# Editing a minibinder against a bacterial DUF5615 family PIN-like protein

Target sequence: MRFLLDESADARLGFHMRSLGHDVAAIAVDFPASLADPEVLAIAHREHRILITDDRHFGELVFVRLHPHSSVIYLRLGKHAELPTKIGRLDHVLTHFADRLDQFLVVTRERVRVGGLAEE

Starting binder, the first reference: DEEEEKLDEKIAEEIIEYFKSLSKEDKKLFVKYLEEFVKSGPEEDKNGEPIEKVNKKMSKKFPKEQINRILYLYTDDEAIKKLLKRVEKLL

Computed backbone of the complex, before any changes:
Amino acid sequence: MRFLLDESADARLGFHMRSLGHDVAAIAVDFPASLADPEVLAIAHREHRILITDDRHFGELVFVRLHPHSSVIYLRLGKHAELPTKIGRLDHVLTHFADRLDQFLVVTRERVRVGGLAEE
Amino acid sequence: DEEEEKLDEKIAEEIIEYFKSLSKEDKKLFVKYLEEFVKSGPEEDKNGEPIEKVNKKMSKKFPKEQINRILYLYTDDEAIKKLLKRVEKLL
């Protein structure tokens, strides 16, 4: 699968996902510094990449500002979440919610909540 | 995050203003759907109803703009629960 890691997301998730054979681009590494969130969302949409982010601002862009968007995995795991927790939750989403990866997913420690469809 | 909380409050106030304009019957229905958003099941609930079904049902009765505001608050469990408590008080 094709993913885009936002600057807010743990870059170490990129190494993990690439080890599983996924195509992962990272804003922090593969793009100019200081891209604004609307630009990040536009890149993910244009390149057909699932956006992975820790930043709730993408929820505002999608639901309030109605920006064109890709599917989003919003990780809401808490400020001090350890890498094994992040990996475990992401792997769980990719295994059990594969049929929902066209949607805005809210991933907490205890739940995966589907926030809505990517609307066209 | 102070900016996030200010945006949440602004959006919640917009939803509440709309809610106040509803008939008593529509207020009850709105609360029912909002409860379904808040109670959208635990991650492992095989019998839970997908949020897209709740969205679809709600869209038949209520404006898309208000549902989108709810979906934004839904991205934070506490924000959406707070909204539910506020509208229940106004029911």
């Amino acid at each position: 699968m094709r993913f885009l890691l936002d600057e807010s997301a743990d870059a170490r998730l990129g190494f993990h996902m690439r080890s599983l054979g996924h195509d992962v681009a990272a804003i922090a590494v593969d793009f100019p510094a200081s891209l604004a969130d609307p630009e990040v969302l536009a890149i993910a949409h244009r390149e057909h990449r699932i956006l992975i982010t820790d930043d709730r601002h993408f929820g505002e862009l999608v639901f309030v500002r109605l920006h064109p968007h890709s599917s989003v995995i919003y990780l809401r795991l808490g400020k001090h979440a350890e890498l094994p927790t992040k990996i475990g939750r992401l792997d769980h989403v990719l295994t059990h919610f594969a049929d929902r990866l066209d949607q805005f997913l809210v991933v907490t420690r205890e739940r995966v909540r589907v926030g809505g469809l990517a609307e066209e | 995050d102070e900016e996030e909380e200010k945006l949440d409050e602004k959006i919640a106030e917009e939803i509440i203003e709309y809610f106040k304009s509803l008939s008593k019957e529509d207020k009850k229905l709105f609360v029912k759907y909002l409860e379904e958003f808040v109670k959208s099941g635990p991650e492992e609930d095989k019998n839970g109803e997908p949020i897209e079904k709740v969205n679809k049902k709600m869209s038949k009765k209520f404006p898309k703009e208000q549902i989108n505001r709810i979906l934004y608050l839904y991205t934070d469990d506490e924000a959406i629960k707070k909204l539910l408590k506020r509208v229940e008080k106004l029911l």

Every structure and outcome below comes from a computed prediction, not a measurement.

## L73E and D76Q

Is predicted binding lower or higher after L73E and D76Q? Much lower. In the reference, the binder's loop residue D76 forms salt bridges with target R56 and R76, while L73 in helix 4 only grazes R56. The variant cannot be placed reliably on the target. Removing the charge that pairs with these arginines is a plausible cause, though either edit could be responsible.

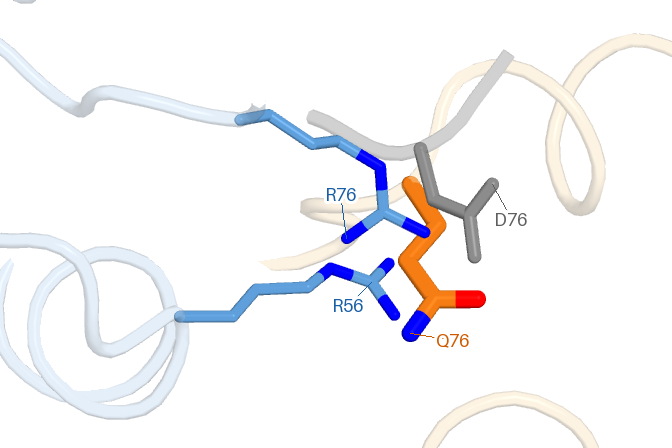
D76Q laid onto the reference pose, with the old side chain gray, the new one orange, and target R56 and R76 blue. These views use one predicted model apiece and draw its polar contacts as dashes; the discussion ignores those that don't recur across predictions.

## I51L and Y72H

Would you expect I51L and Y72H to destabilise the complex? Yes, it is likely much less stable. Binder I51 in helix 3 rests on target V114, and Y72 in helix 4 lies across target R56, G59, E60 and V64. No dependable bound arrangement emerges after the edits. Histidine may cover that patch poorly, and leucine's different branching may also matter.

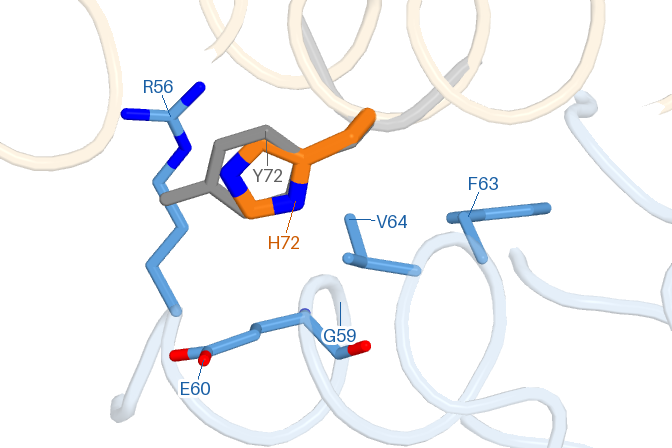
Y72H beside target R56, G59, E60, F63 and V64.

## E43Q and Y72Q

Plainly, do E43Q and Y72Q help or harm binding? They are predicted to harm it severely. Binder loop residue E43 gives up the charge that pairs with target R89, and position 72 loses its aromatic ring. The new binding position is uncertain, so contacts cannot separate these effects.

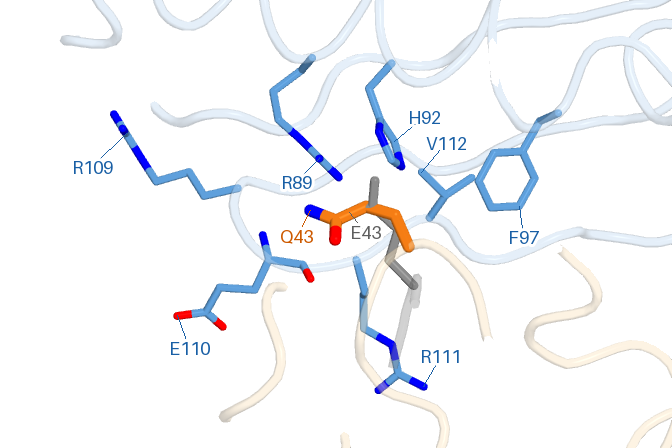
E43Q near target R89, H92, R111 and V112.

## Y72E and D77M

Is the Y72E and D77M variant a stronger or weaker candidate? Far weaker, by prediction, with no convincing fit. Glutamate at binder position 72 replaces a ring with a charge that target E60 may repel. Methionine in helix 5 cannot keep the salt bridge from binder D77 to target R113.

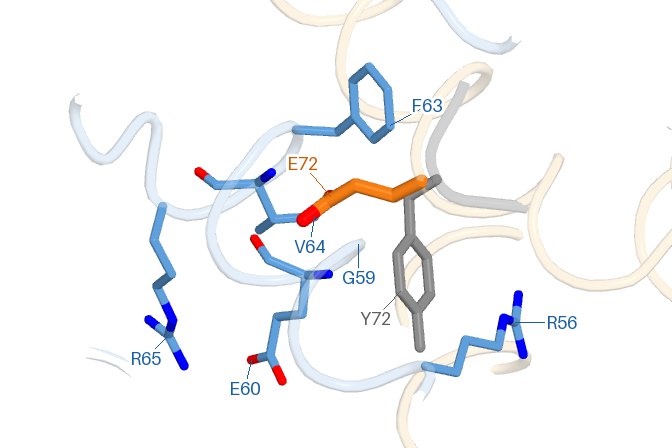
Y72E laid onto the reference pose, near target R56, E60 and V64.

## S40T and E43A

Do S40T and E43A weaken or strengthen the binder's grip? Neither: the modelled grip is essentially unchanged, and the reference stays. Binder position 40 loses its backbone hydrogen bond to target R111. A43 merely brushes target V112, giving up glutamate's links to R89, H92 and R111.

These contacts seem dispensable, perhaps offset by new packing of binder E44 on target H92 and binder L71 on target L117. That points toward Y72Q as the costlier partner of E43Q earlier.

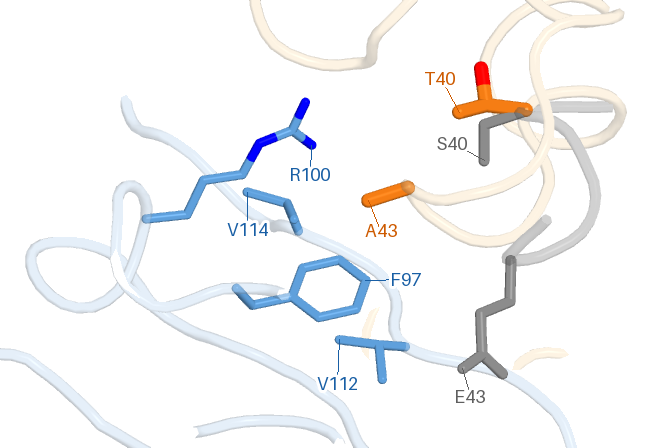
E43A and S40T, with the old binder laid onto the new pose, near target F97, R100, V112 and V114.

## E44K and L73W

Do E44K and L73W do anything to binding at all? Yes, they greatly weaken it in the prediction. Binder E44, which hydrogen-bonds to target H92, reverses charge, and position 73 gains bulk where there is little target contact. Tryptophan might disturb the binder's own packing, but the variant's placement is too uncertain to tell.

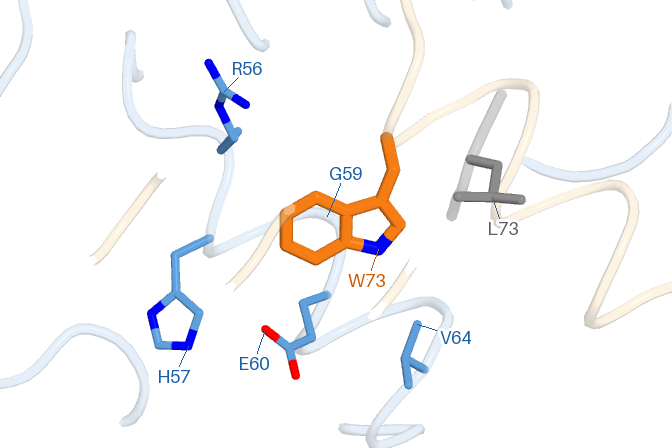
L73W near target R56, H57 and E60.

## L71M and Y74W

Is computed binding lower or higher after L71M and Y74W? Much higher, and this variant becomes the reference. In binder helix 4, M71 keeps leucine's contact with target F63 and also reaches G115. W74 loses tyrosine's side-chain hydrogen bond to target R113 but keeps the backbone one, and extends its packing to V106 and V114.

A flexible methionine and a larger ring plausibly fill this largely nonpolar patch better, though neither is tested alone. Binder N55 and S59 also gain hydrogen bonds to the target backbone, while binder K64 trades a salt bridge with target E119 for contact with A118.

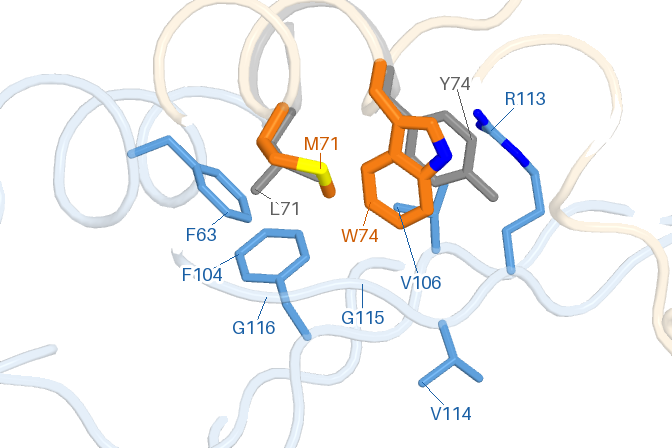
Y74W and L71M among target F63, V106, R113, V114 and G115.

## N55K and N68Q

Would you expect N55K and N68Q to destabilise the complex? Yes, it is likely destabilised. Binder position 55 moves its hydrogen bond from the backbone of target G116 to G115. Position 68 exchanges a hydrogen bond to target A118 for packing against L66. Binder E52 also loses its salt bridge with target R100, so the longer side chains may unsettle nearby polar contacts.

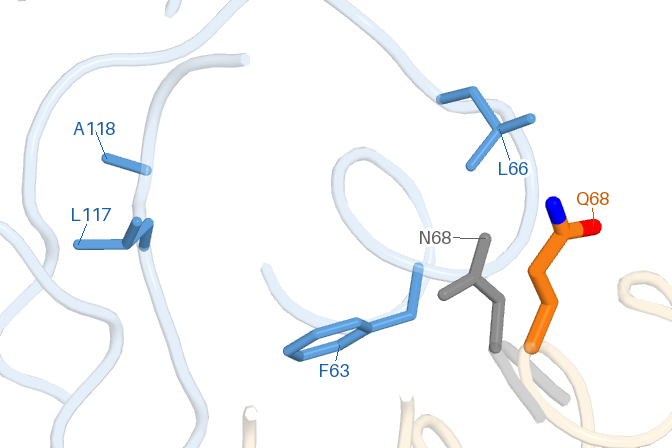
N68Q near target F63, L66, L117 and A118.

## D8E and E52R

Do D8E and E52R help or harm binding? They harm predicted binding badly. In binder helix 1, E8 preserves aspartate's salt bridge with target R56. In helix 3, R52 loses glutamate's salt bridge with target R100 and hydrogen bond to Q103. Placing a positive charge beside an arginine looks the likelier problem.

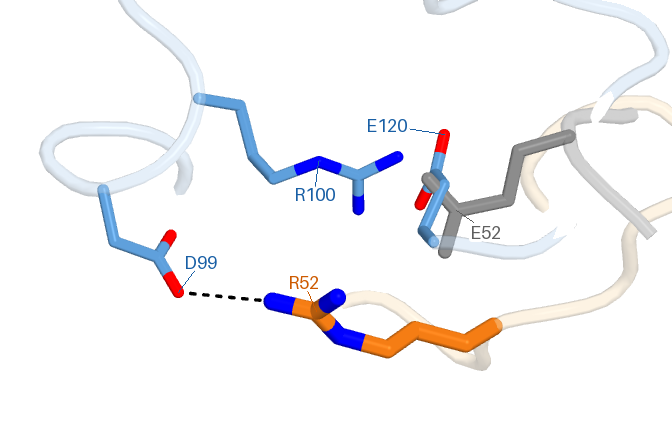
E52R, with the old binder laid onto the new pose, near target D99, R100 and E120.

## E43V and K64E

Would E43V and K64E make a stronger or weaker candidate? Much weaker, the prediction suggests. Binder K64 contacts target A118 and pairs with E120, whereas E64 finds no lasting partner. Binder V43 only skims target R111, against which glutamate packs. Since position 43 tolerates alanine in an earlier variant, repulsion between E64 and the target's acidic tail is the more plausible cause.

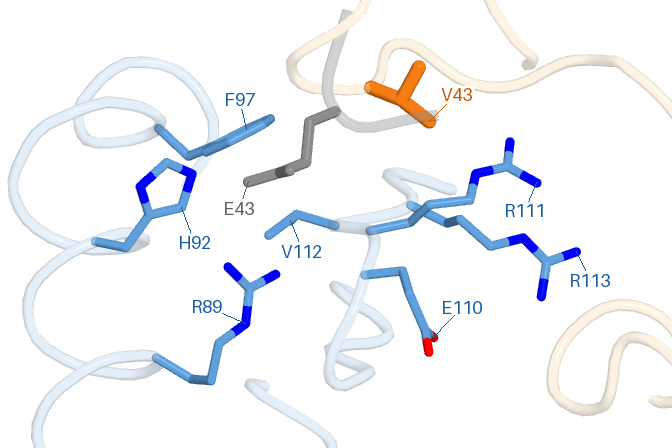
E43V near target F97, R111 and V112.

## E43K and D77N

Do E43K and D77N weaken or strengthen the grip? They weaken the modelled grip. Binder N77 loses aspartate's salt bridges with target R111 and R113, and K43 hardly reaches R111. The binder shifts, its E3 replacing E4 and D8 as the charge partner of target R56. Both edits remove negative charge, which probably suits this arginine-rich surface poorly.

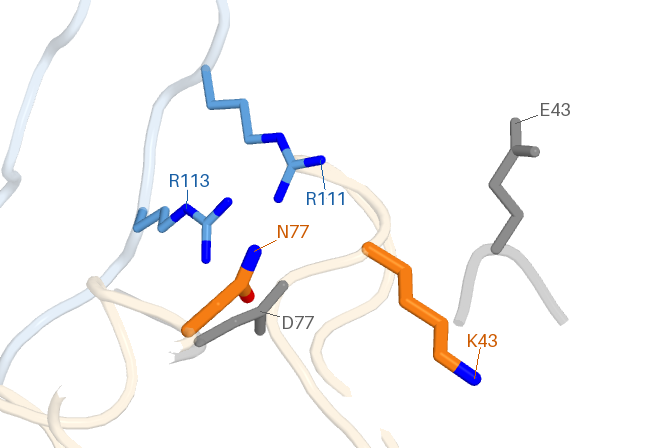
E43K and D77N, with the old binder laid onto the new pose, near target R111 and R113.

## E52Q and S59A

Do E52Q and S59A affect binding at all? Yes, predicted binding falls sharply. Neither new side chain holds a target contact: binder position 52 lets go of target R100 and Q103, and position 59 of the E119 backbone. Glutamine is close to glutamate in shape, suggesting that charge matters at 52, although the lost serine hydroxyl may contribute.

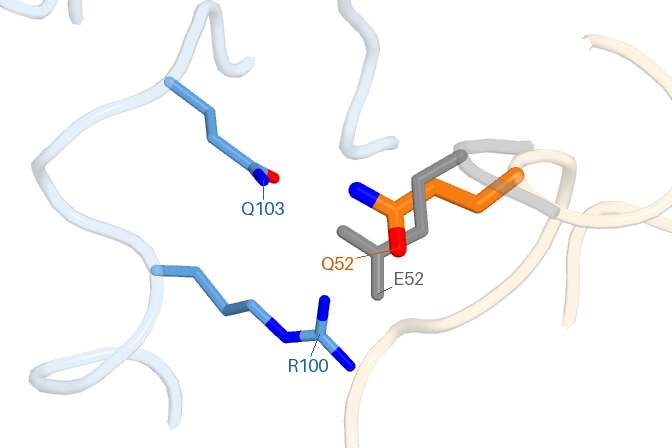
E52Q beside target R100 and Q103.

## N55G and L73V

Is expected binding lower or higher after N55G and L73V? Far lower. Binder G55 has no side chain to bond with target G116, and binder I11, S59 and K64 lose contacts too. V73 gains a backbone hydrogen bond to target R56, apparently too little to compensate. Glycine and valine may also make their helices less stable.

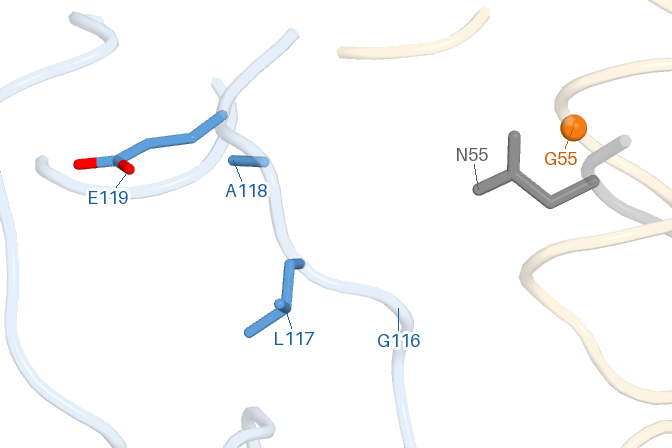
N55G near target G116, L117, A118 and E119.

## N55Q and K56E

Would you expect N55Q and K56E to destabilise the complex? No, it is likely stabilised, and both edits join the reference. Binder Q55 keeps the hydrogen bond to the backbone of target G116 and now packs there too. Binder position 56 has no persistent target contact before or after. Glutamine's reach may help, but contacts with target A118 and E119 are lost elsewhere, so the explanation is incomplete.

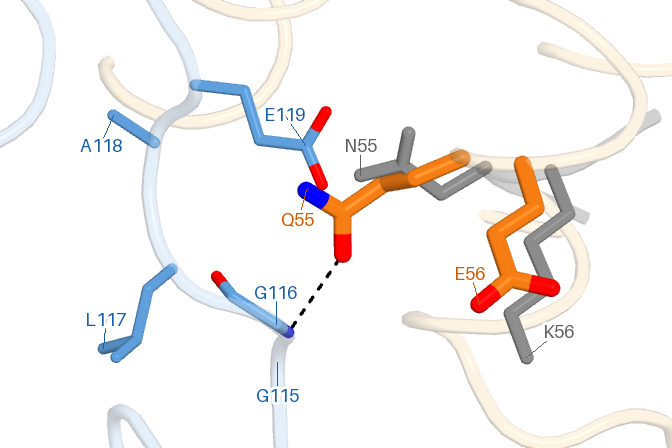
N55Q and K56E with target G115 through E119.

## Y72E and D76K

Put plainly, do Y72E and D76K help or harm? They greatly harm computed binding, leaving no trustworthy placement. The binder's ring beside target E60 becomes an acid, and its acid between target R56 and R76 becomes a base. Both edits plausibly bring like charges together.

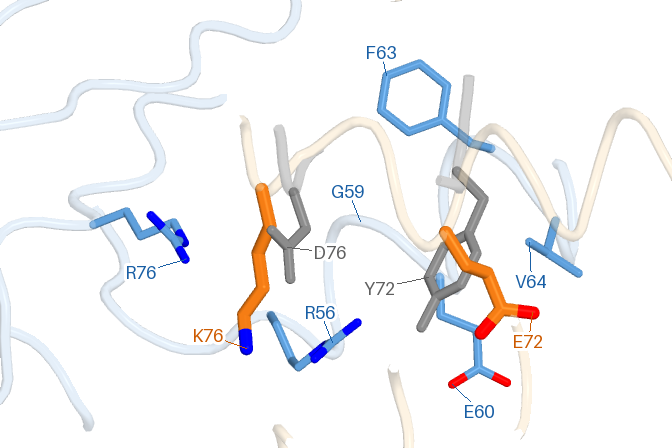
Y72E and D76K near target R56, E60, V64 and R76.

## S40W and Y72W

Is the S40W and Y72W variant a stronger or weaker candidate? Stronger, by prediction, and it becomes the reference. Binder W40 replaces serine's hydrogen bond to target R111 with packing across T108, R111, V112 and R113. Nearby, the backbones of binder F37 and K39 gain hydrogen bonds to target R113. Binder W72 retains tyrosine's contacts, consistent with a need for a large aromatic ring. The visible gains cluster around position 40, but neither edit is isolated.

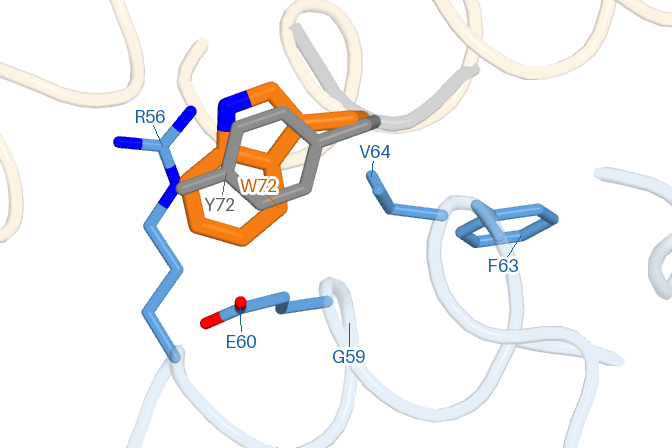
Y72W against target R56, G59, E60, F63 and V64.

## What this target wants from a binder

The best design carries S40W, N55Q, K56E, L71M, Y72W and Y74W. It is predicted to bind far better than the start, with a confidently modelled interface.

Final sequence: DEEEEKLDEKIAEEIIEYFKSLSKEDKKLFVKYLEEFVKWGPEEDKNGEPIEKVQEKMSKKFPKEQINRIMWLWTDDEAIKKLLKRVEKLL

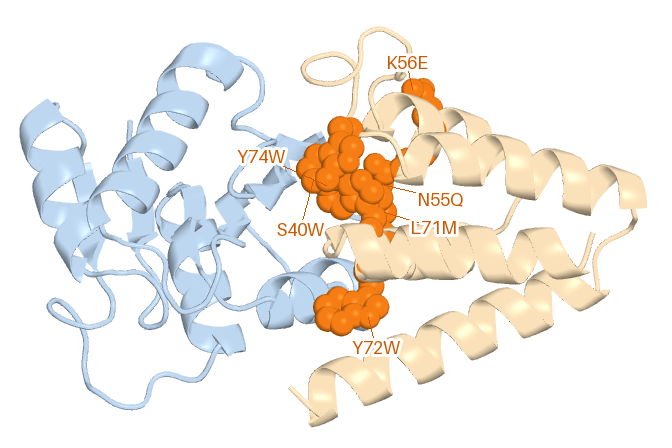
The final complex, with the target pale blue, the binder pale orange and side chains that differ from the start as orange spheres.

The predictions favor large, mostly nonpolar side chains on binder helix 4: methionine at 71 against target F63, tyrosine or tryptophan at 72 across R56, G59, E60 and V64, and tryptophan at 74 against F104, V106 and R113 through G115. They also favor tryptophan at binder position 40 and glutamine at 55. Because all edits come in pairs, individual preferences remain inferences.

Around this core, the predictions favor complementary charges: binder E4, D8 and D76 at target R56, D76 also at target R76, binder E52 at target R100, and binder K64 at target E119 and E120. Binder position 43 appears more forgiving, at least of alanine. They argue against smaller polar residues at binder position 72, removing the acids at 52, 76 or 77, an acid at 64, glycine or lysine at 55, and the tested replacements of L73.